The target was a DUF2188 domain-containing protein from Alphaproteobacteria, and the sequence used may represent a single domain of it. Its binding site spanned a helix, neighbouring strands and loops, and its partner was a helical minibinder of 77 residues. All structures and binding effects described here were computed, and none was measured.

Target sequence: MVQYAVTLKDGDWTVFKDGEPIERGLTRSAAIQMAKDLAFEAEERGDNVELLIQGYYGDMSRRLSGGADD

Starting binder sequence: PSLREQVEALDAAAPRLPSEEVEARAFALELDVEIQLGQAMEQVAREGPSGEVGRRIETLERLRGITVRLYEAAEAN

The binder's second helix supplied most of the starting interface. Its Phe27 lay against target Leu51 and Leu64, its Leu31 against target Lys36, Phe40 and Leu51, and its Ile35 against target Ile32 and Gln33. Around these nonpolar side chains, binder Glu30, Asp32 and Glu34 formed salt bridges with target Arg62, Lys36 and Arg28, respectively. The third helix also met the target near Arg62. Each candidate was compared with the reference, meaning the best design up to that point.

The first candidate carried tryptophan in place of Glu30 and aspartate in place of Gly38, both in the second helix, and was more likely to bind, by the model. Position 30 exchanged its salt bridge with target Arg62 for packing against strand residues Ile53 and Ser61. Where glycine had only grazed the target, Asp38 formed a salt bridge with Arg28 and hydrogen bonds to Tyr56 and the Ser29 backbone. The binder also shifted, bringing its Leu31 onto target Ile53. Either added nonpolar contact or the new charge pair could have helped, and both substitutions were carried forward.

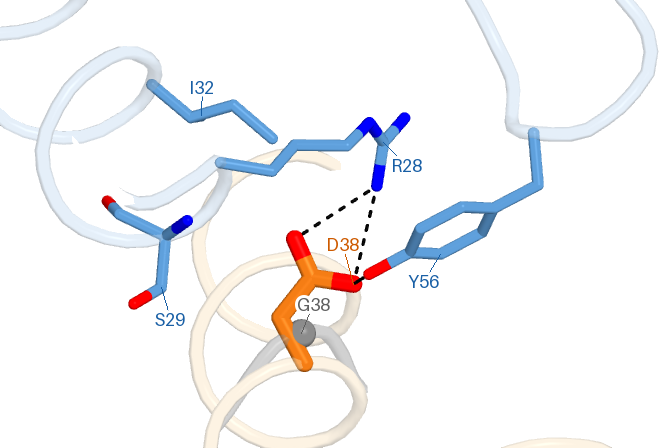
Aspartate in place of binder Gly38, with the old residue gray, the new side chain orange, and target Arg28, Ser29, Ile32 and Tyr56 blue. These views use one predicted model apiece and draw its polar contacts as dashes; a bond that most other predictions lack is treated as absent in the text.

Phenylalanine in place of Leu31, in the second helix, was predicted to destabilize the complex greatly. Leucine had fitted among target Lys36, Leu51 and Ile53, between helix and strand, whereas the candidate could not be placed reliably on the target. The rigid ring was probably too bulky for that space.

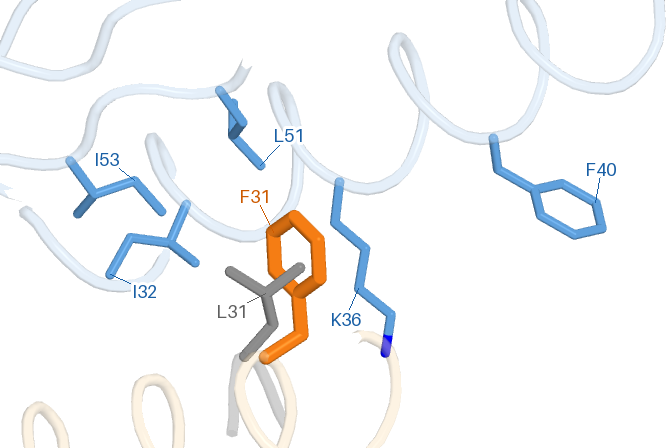
Phenylalanine in place of binder Leu31, with target Ile32, Lys36, Phe40, Leu51 and Ile53.

With glutamine in place of Met41, farther along that helix, predicted binding was essentially unchanged. Methionine had rested on target Tyr56 in the starting design but had no consistent partner in the reference, and glutamine only brushed the same tyrosine. The position appeared to contribute little, and methionine stayed.

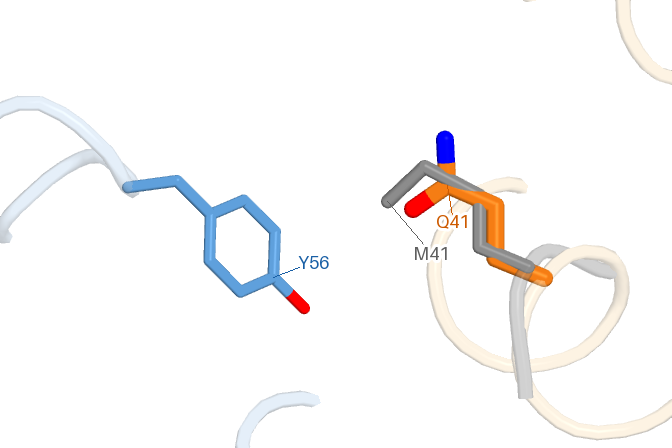
Glutamine in place of binder Met41, with target Tyr56.

Tryptophan in place of Glu34, also in the second helix, made the design far less likely to bind, by the model. The salt bridge to target Arg28 was removed, and no dependable arrangement of the complex emerged. Loss of the negative charge, the bulk of the indole ring, or both could have been responsible.

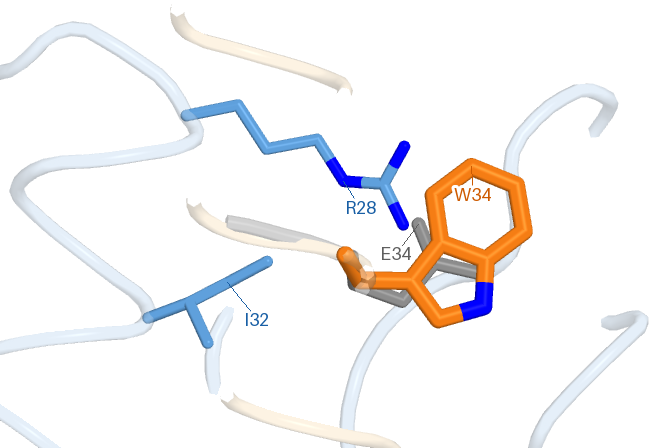
Tryptophan in place of binder Glu34, with target Arg28 and Ile32.

In the third helix, phenylalanine in place of Tyr71 was predicted to stabilize the complex. Tyrosine had made a hydrogen bond to the backbone of target Arg62, while phenylalanine, lacking the hydroxyl, packed against target Met60 and Arg62. A wholly nonpolar ring may have suited the methionine and the hydrocarbon portion of the arginine well enough to outweigh the lost bond. This candidate became the reference.

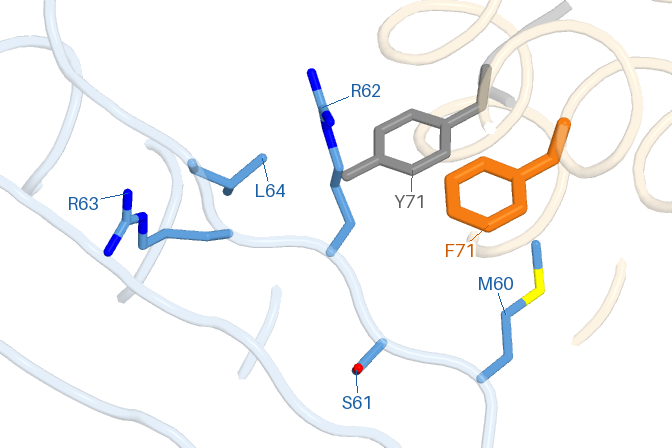
Phenylalanine in place of binder Tyr71, with the target segment from Met60 to Leu64.

A candidate combining glutamine in place of Glu23 with threonine in place of Leu31, both in the second helix, was much less likely to bind, by the model. Position 23 lost only a glancing contact with target Arg62. Threonine formed a hydrogen bond to target Lys36 but gave up leucine's packing against Lys36, Phe40, Leu51 and Ile53. That loss seemed the likelier cause, although the substitutions were not tested separately. Neither was kept.

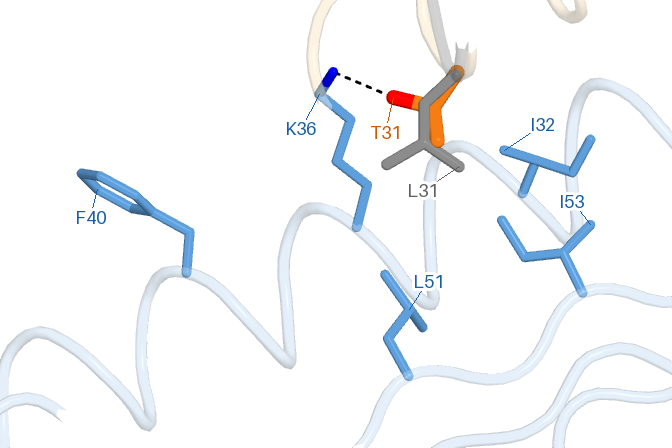
Threonine in place of binder Leu31, with target Ile32, Lys36, Phe40, Leu51 and Ile53.

Asparagine in place of Gln39, in the second helix, lowered the modelled likelihood of binding. Glutamine had scarcely reached target Ser29, and the shorter amide formed a hydrogen bond with it. The contacts did not explain the decline, but they showed that an extra hydrogen bond need not improve a design.

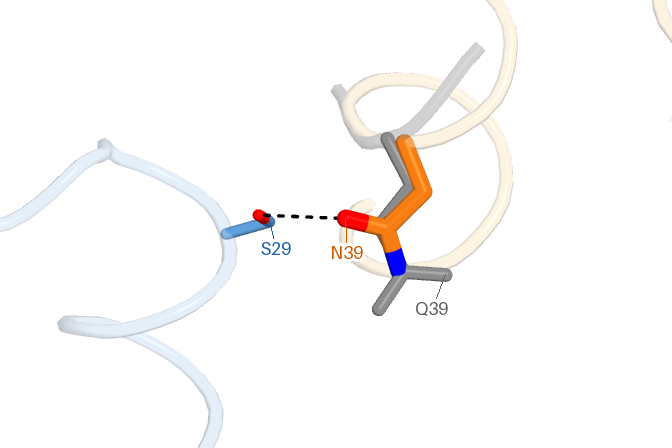
Asparagine in place of binder Gln39, with target Ser29.

Phenylalanine in place of the same Gln39 was predicted to be strongly destabilizing. The light contact with target Ser29 gave way to a complex with no well-defined geometry. A large nonpolar ring may have been hard to accommodate beside this polar part of the target, and glutamine was retained.

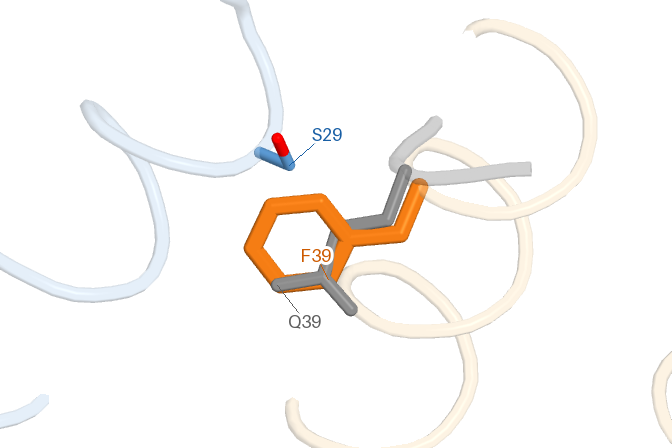
Phenylalanine in place of binder Gln39, with target Ser29.

Leucine in place of Ala28, in the second helix, left the predicted stability about where it was. Both side chains lay against target Phe40. Binder Phe27 and Val68 gained contacts with target Leu64 and Met60, respectively, but binder Leu31 lost its contact with Phe40. The larger residue seemed to redistribute packing without a net benefit, so it was not adopted.

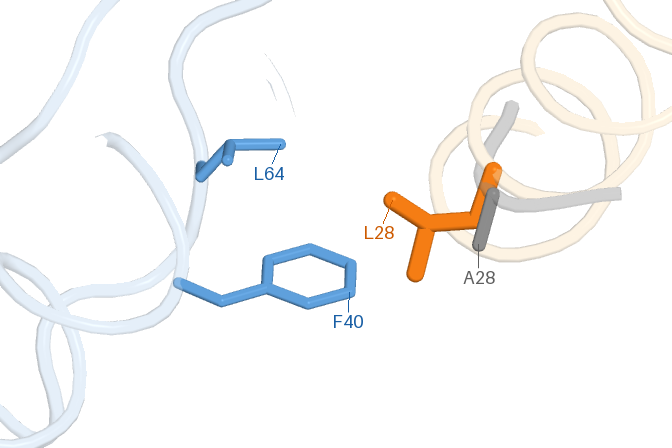
Leucine in place of binder Ala28, with target Phe40 and Leu64.

Methionine in place of Phe27, together with lysine in place of Glu42, made binding far less likely, by the model. In the reference, these second-helix residues had held opposite ends of the site: Phe27 against target Leu51, Met60, Ser61 and Arg62, and Glu42 through hydrogen bonds to target Thr27 and Ser29. The candidate had no reliable bound position. Methionine lacks a flat aromatic face and charged lysine cannot accept hydrogen bonds, so either change could have done the damage.

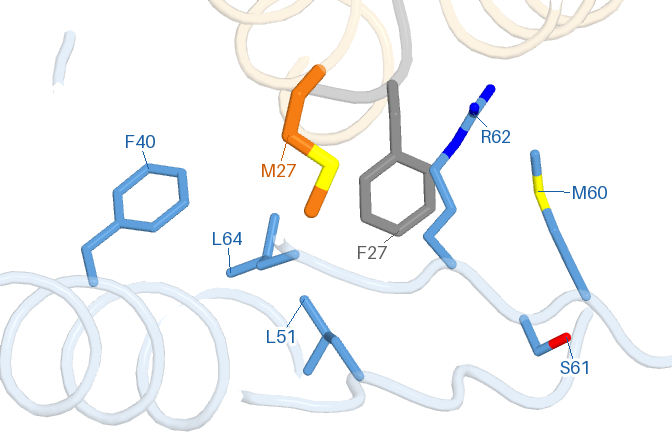
Methionine in place of binder Phe27, with target Phe40, Leu51, Met60, Ser61, Arg62 and Leu64.

Tryptophan in place of Phe27 was predicted to destabilize the complex. The larger ring still met target Leu51, Ser61 and Arg62 but exchanged Met60 for Arg63. Its neighbours were affected too: binder Trp30 moved from target Met60 to Ser61, binder Leu31 lost target Phe40, and binder Phe71 lost target Arg62. The extra bulk apparently came at the expense of the surrounding packing.

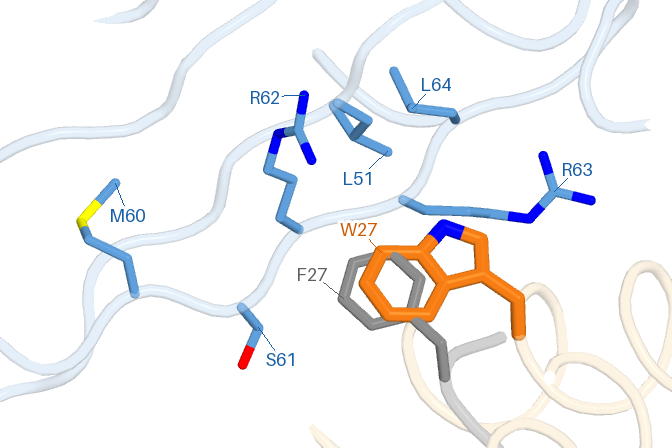
Tryptophan in place of binder Phe27, with target Leu51 and Met60 through Leu64.

The candidate with tyrosine in place of Leu31 was much less likely to bind, by the model. Leucine had contacted target Lys36, Phe40, Leu51 and Ile53, but tyrosine yielded no trustworthy placement of the binder. Together with the phenylalanine and threonine candidates, this suggested a space too tight for an aromatic ring and poorly filled by a small polar residue.

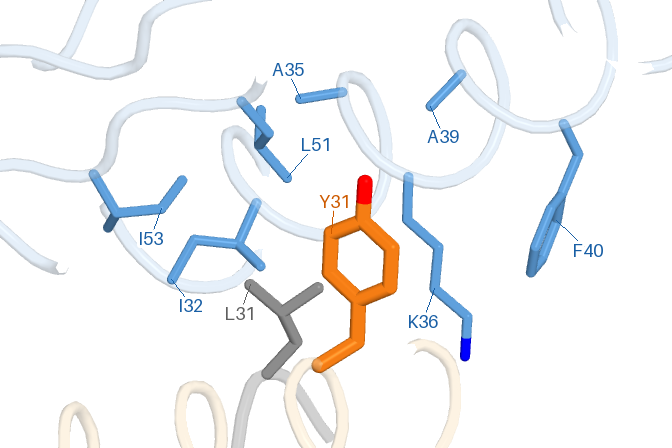
Tyrosine in place of binder Leu31, with target residues including Lys36, Phe40, Leu51 and Ile53.

Serine in place of Trp30, in the second helix, brought a large predicted destabilization. Tryptophan had covered target Ile53 and Met60, whereas serine made no lasting contact, and binder Leu31 also parted from target Phe40. Serine was presumably too short and polar to cover this hydrophobic patch on the strands.

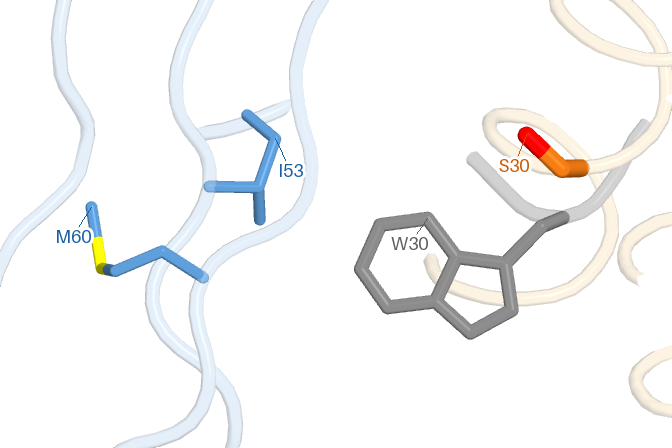
Serine in place of binder Trp30, with target Ile53 and Met60.

With threonine in place of Glu42, the design was less likely to bind, by the model. Glutamate had packed against target Thr27 and formed hydrogen bonds with both Thr27 and Ser29, and threonine maintained none of these interactions. Although its hydroxyl can form hydrogen bonds, it probably could not span the distance.

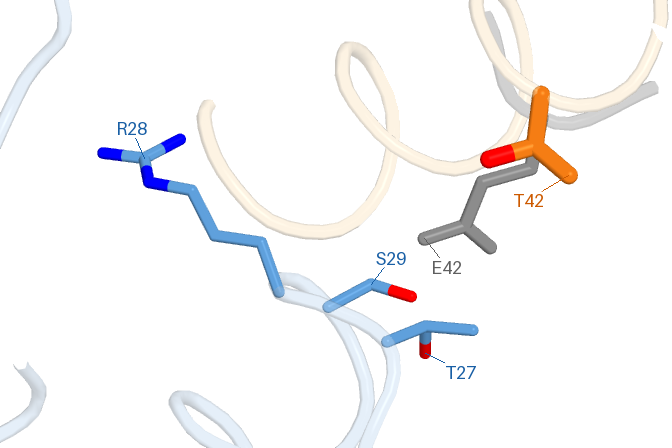
Threonine in place of binder Glu42, with target Thr27, Arg28 and Ser29.

Serine in place of Pro18, in the binder loop preceding the second helix, was predicted to stabilize the complex. Neither residue consistently touched the target, so the contacts offered no explanation. Releasing proline's constraint on the backbone might have let the helix settle more favorably, but this was conjecture. The substitution joined the reference.

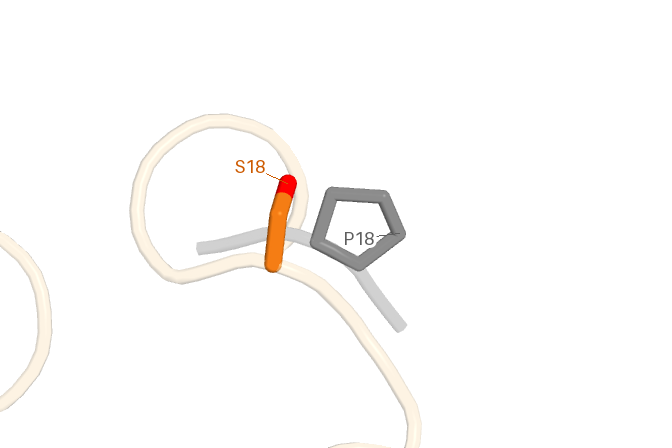
Serine in place of binder Pro18, with no target residue near enough to be drawn.

Aspartate in place of Glu42 made binding less likely, by the model. The charge was preserved, but with one methylene group fewer, the hydrogen bonds to target Thr27 and Ser29 dwindled to marginal contact. As with threonine, the result suggested that reach mattered at this end of the second helix, and glutamate remained.

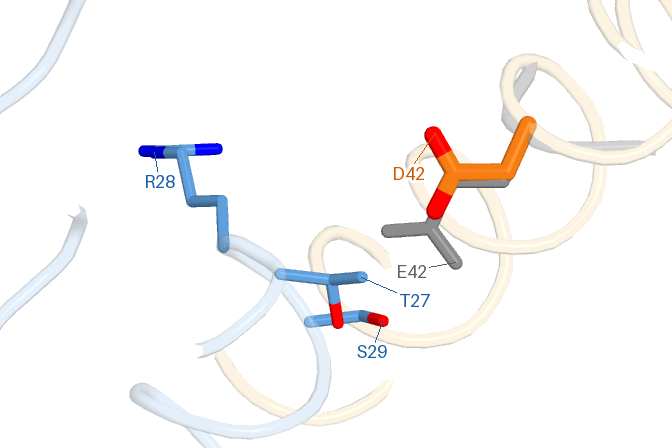
Aspartate in place of binder Glu42, with target Thr27, Arg28 and Ser29.

Glutamate in place of Trp30, a return to the starting residue, was predicted to destabilize the complex severely. A salt bridge to target Arg63 replaced the packing against Ile53 and Met60. Binder Phe27 gained target Leu64 but lost Met60 and Ser61, and binder Leu31 lost target Phe40. Because binder Asp38 remained, this reversal isolated the value of tryptophan, which seemed both to cover the strands and to support its neighbours' packing. Tryptophan was kept.

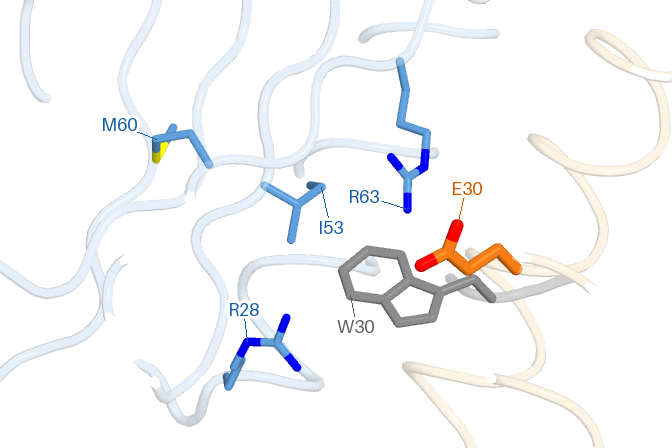
Glutamate in place of binder Trp30, with target Arg28, Ile53, Met60 and Arg63.

The best design overall carried serine in place of Pro18, tryptophan in place of Glu30, aspartate in place of Gly38 and phenylalanine in place of Tyr71. By the model, it was far more likely to bind than the starting design, and its interface was predicted with confidence.

Final binder sequence: PSLREQVEALDAAAPRLSSEEVEARAFALWLDVEIQLDQAMEQVAREGPSGEVGRRIETLERLRGITVRLFEAAEAN

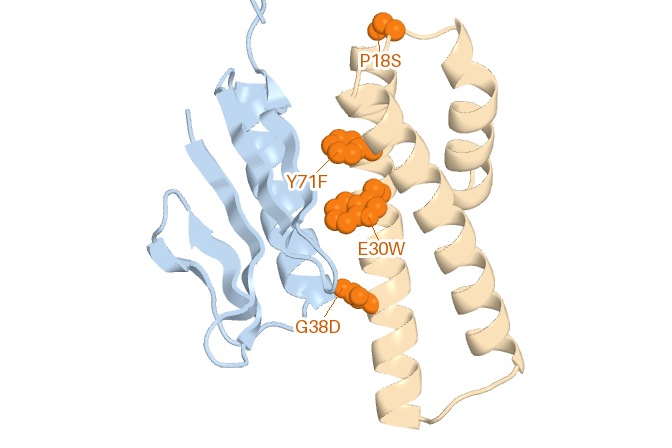
The whole final complex, with the target pale blue, the binder pale orange, and the side chains that differ from the start as orange spheres.

The predictions favored a binder with a closely fitted hydrophobic cluster over the target's strands and the adjoining helix. This meant phenylalanine at binder position 27 against target Leu51 and Met60 through Arg62, tryptophan at 30 over target Ile53 and Met60, and leucine at 31 among target Lys36, Phe40, Leu51 and Ile53. Phenylalanine was preferred to tyrosine at 71, beside target Met60. Binder Ile35 extended the packing to target Ile32 and Gln33, although it was never varied.

Along the polar part of the site, the favored design presented acidic side chains. Binder Glu34 and Asp38 paired with target Arg28, binder Asp32 paired with target Lys36, and position 42 appeared to need the full length of glutamate to reach target Thr27 and Ser29. The separate contributions of Asp32 and Asp38 were untested. Away from the interface, serine was preferred to proline at 18. The predictions argued against aromatic rings at binder positions 31, 34 and 39, a larger ring at 27, a small polar or acidic residue at 30, and shorter side chains at 39 or 42.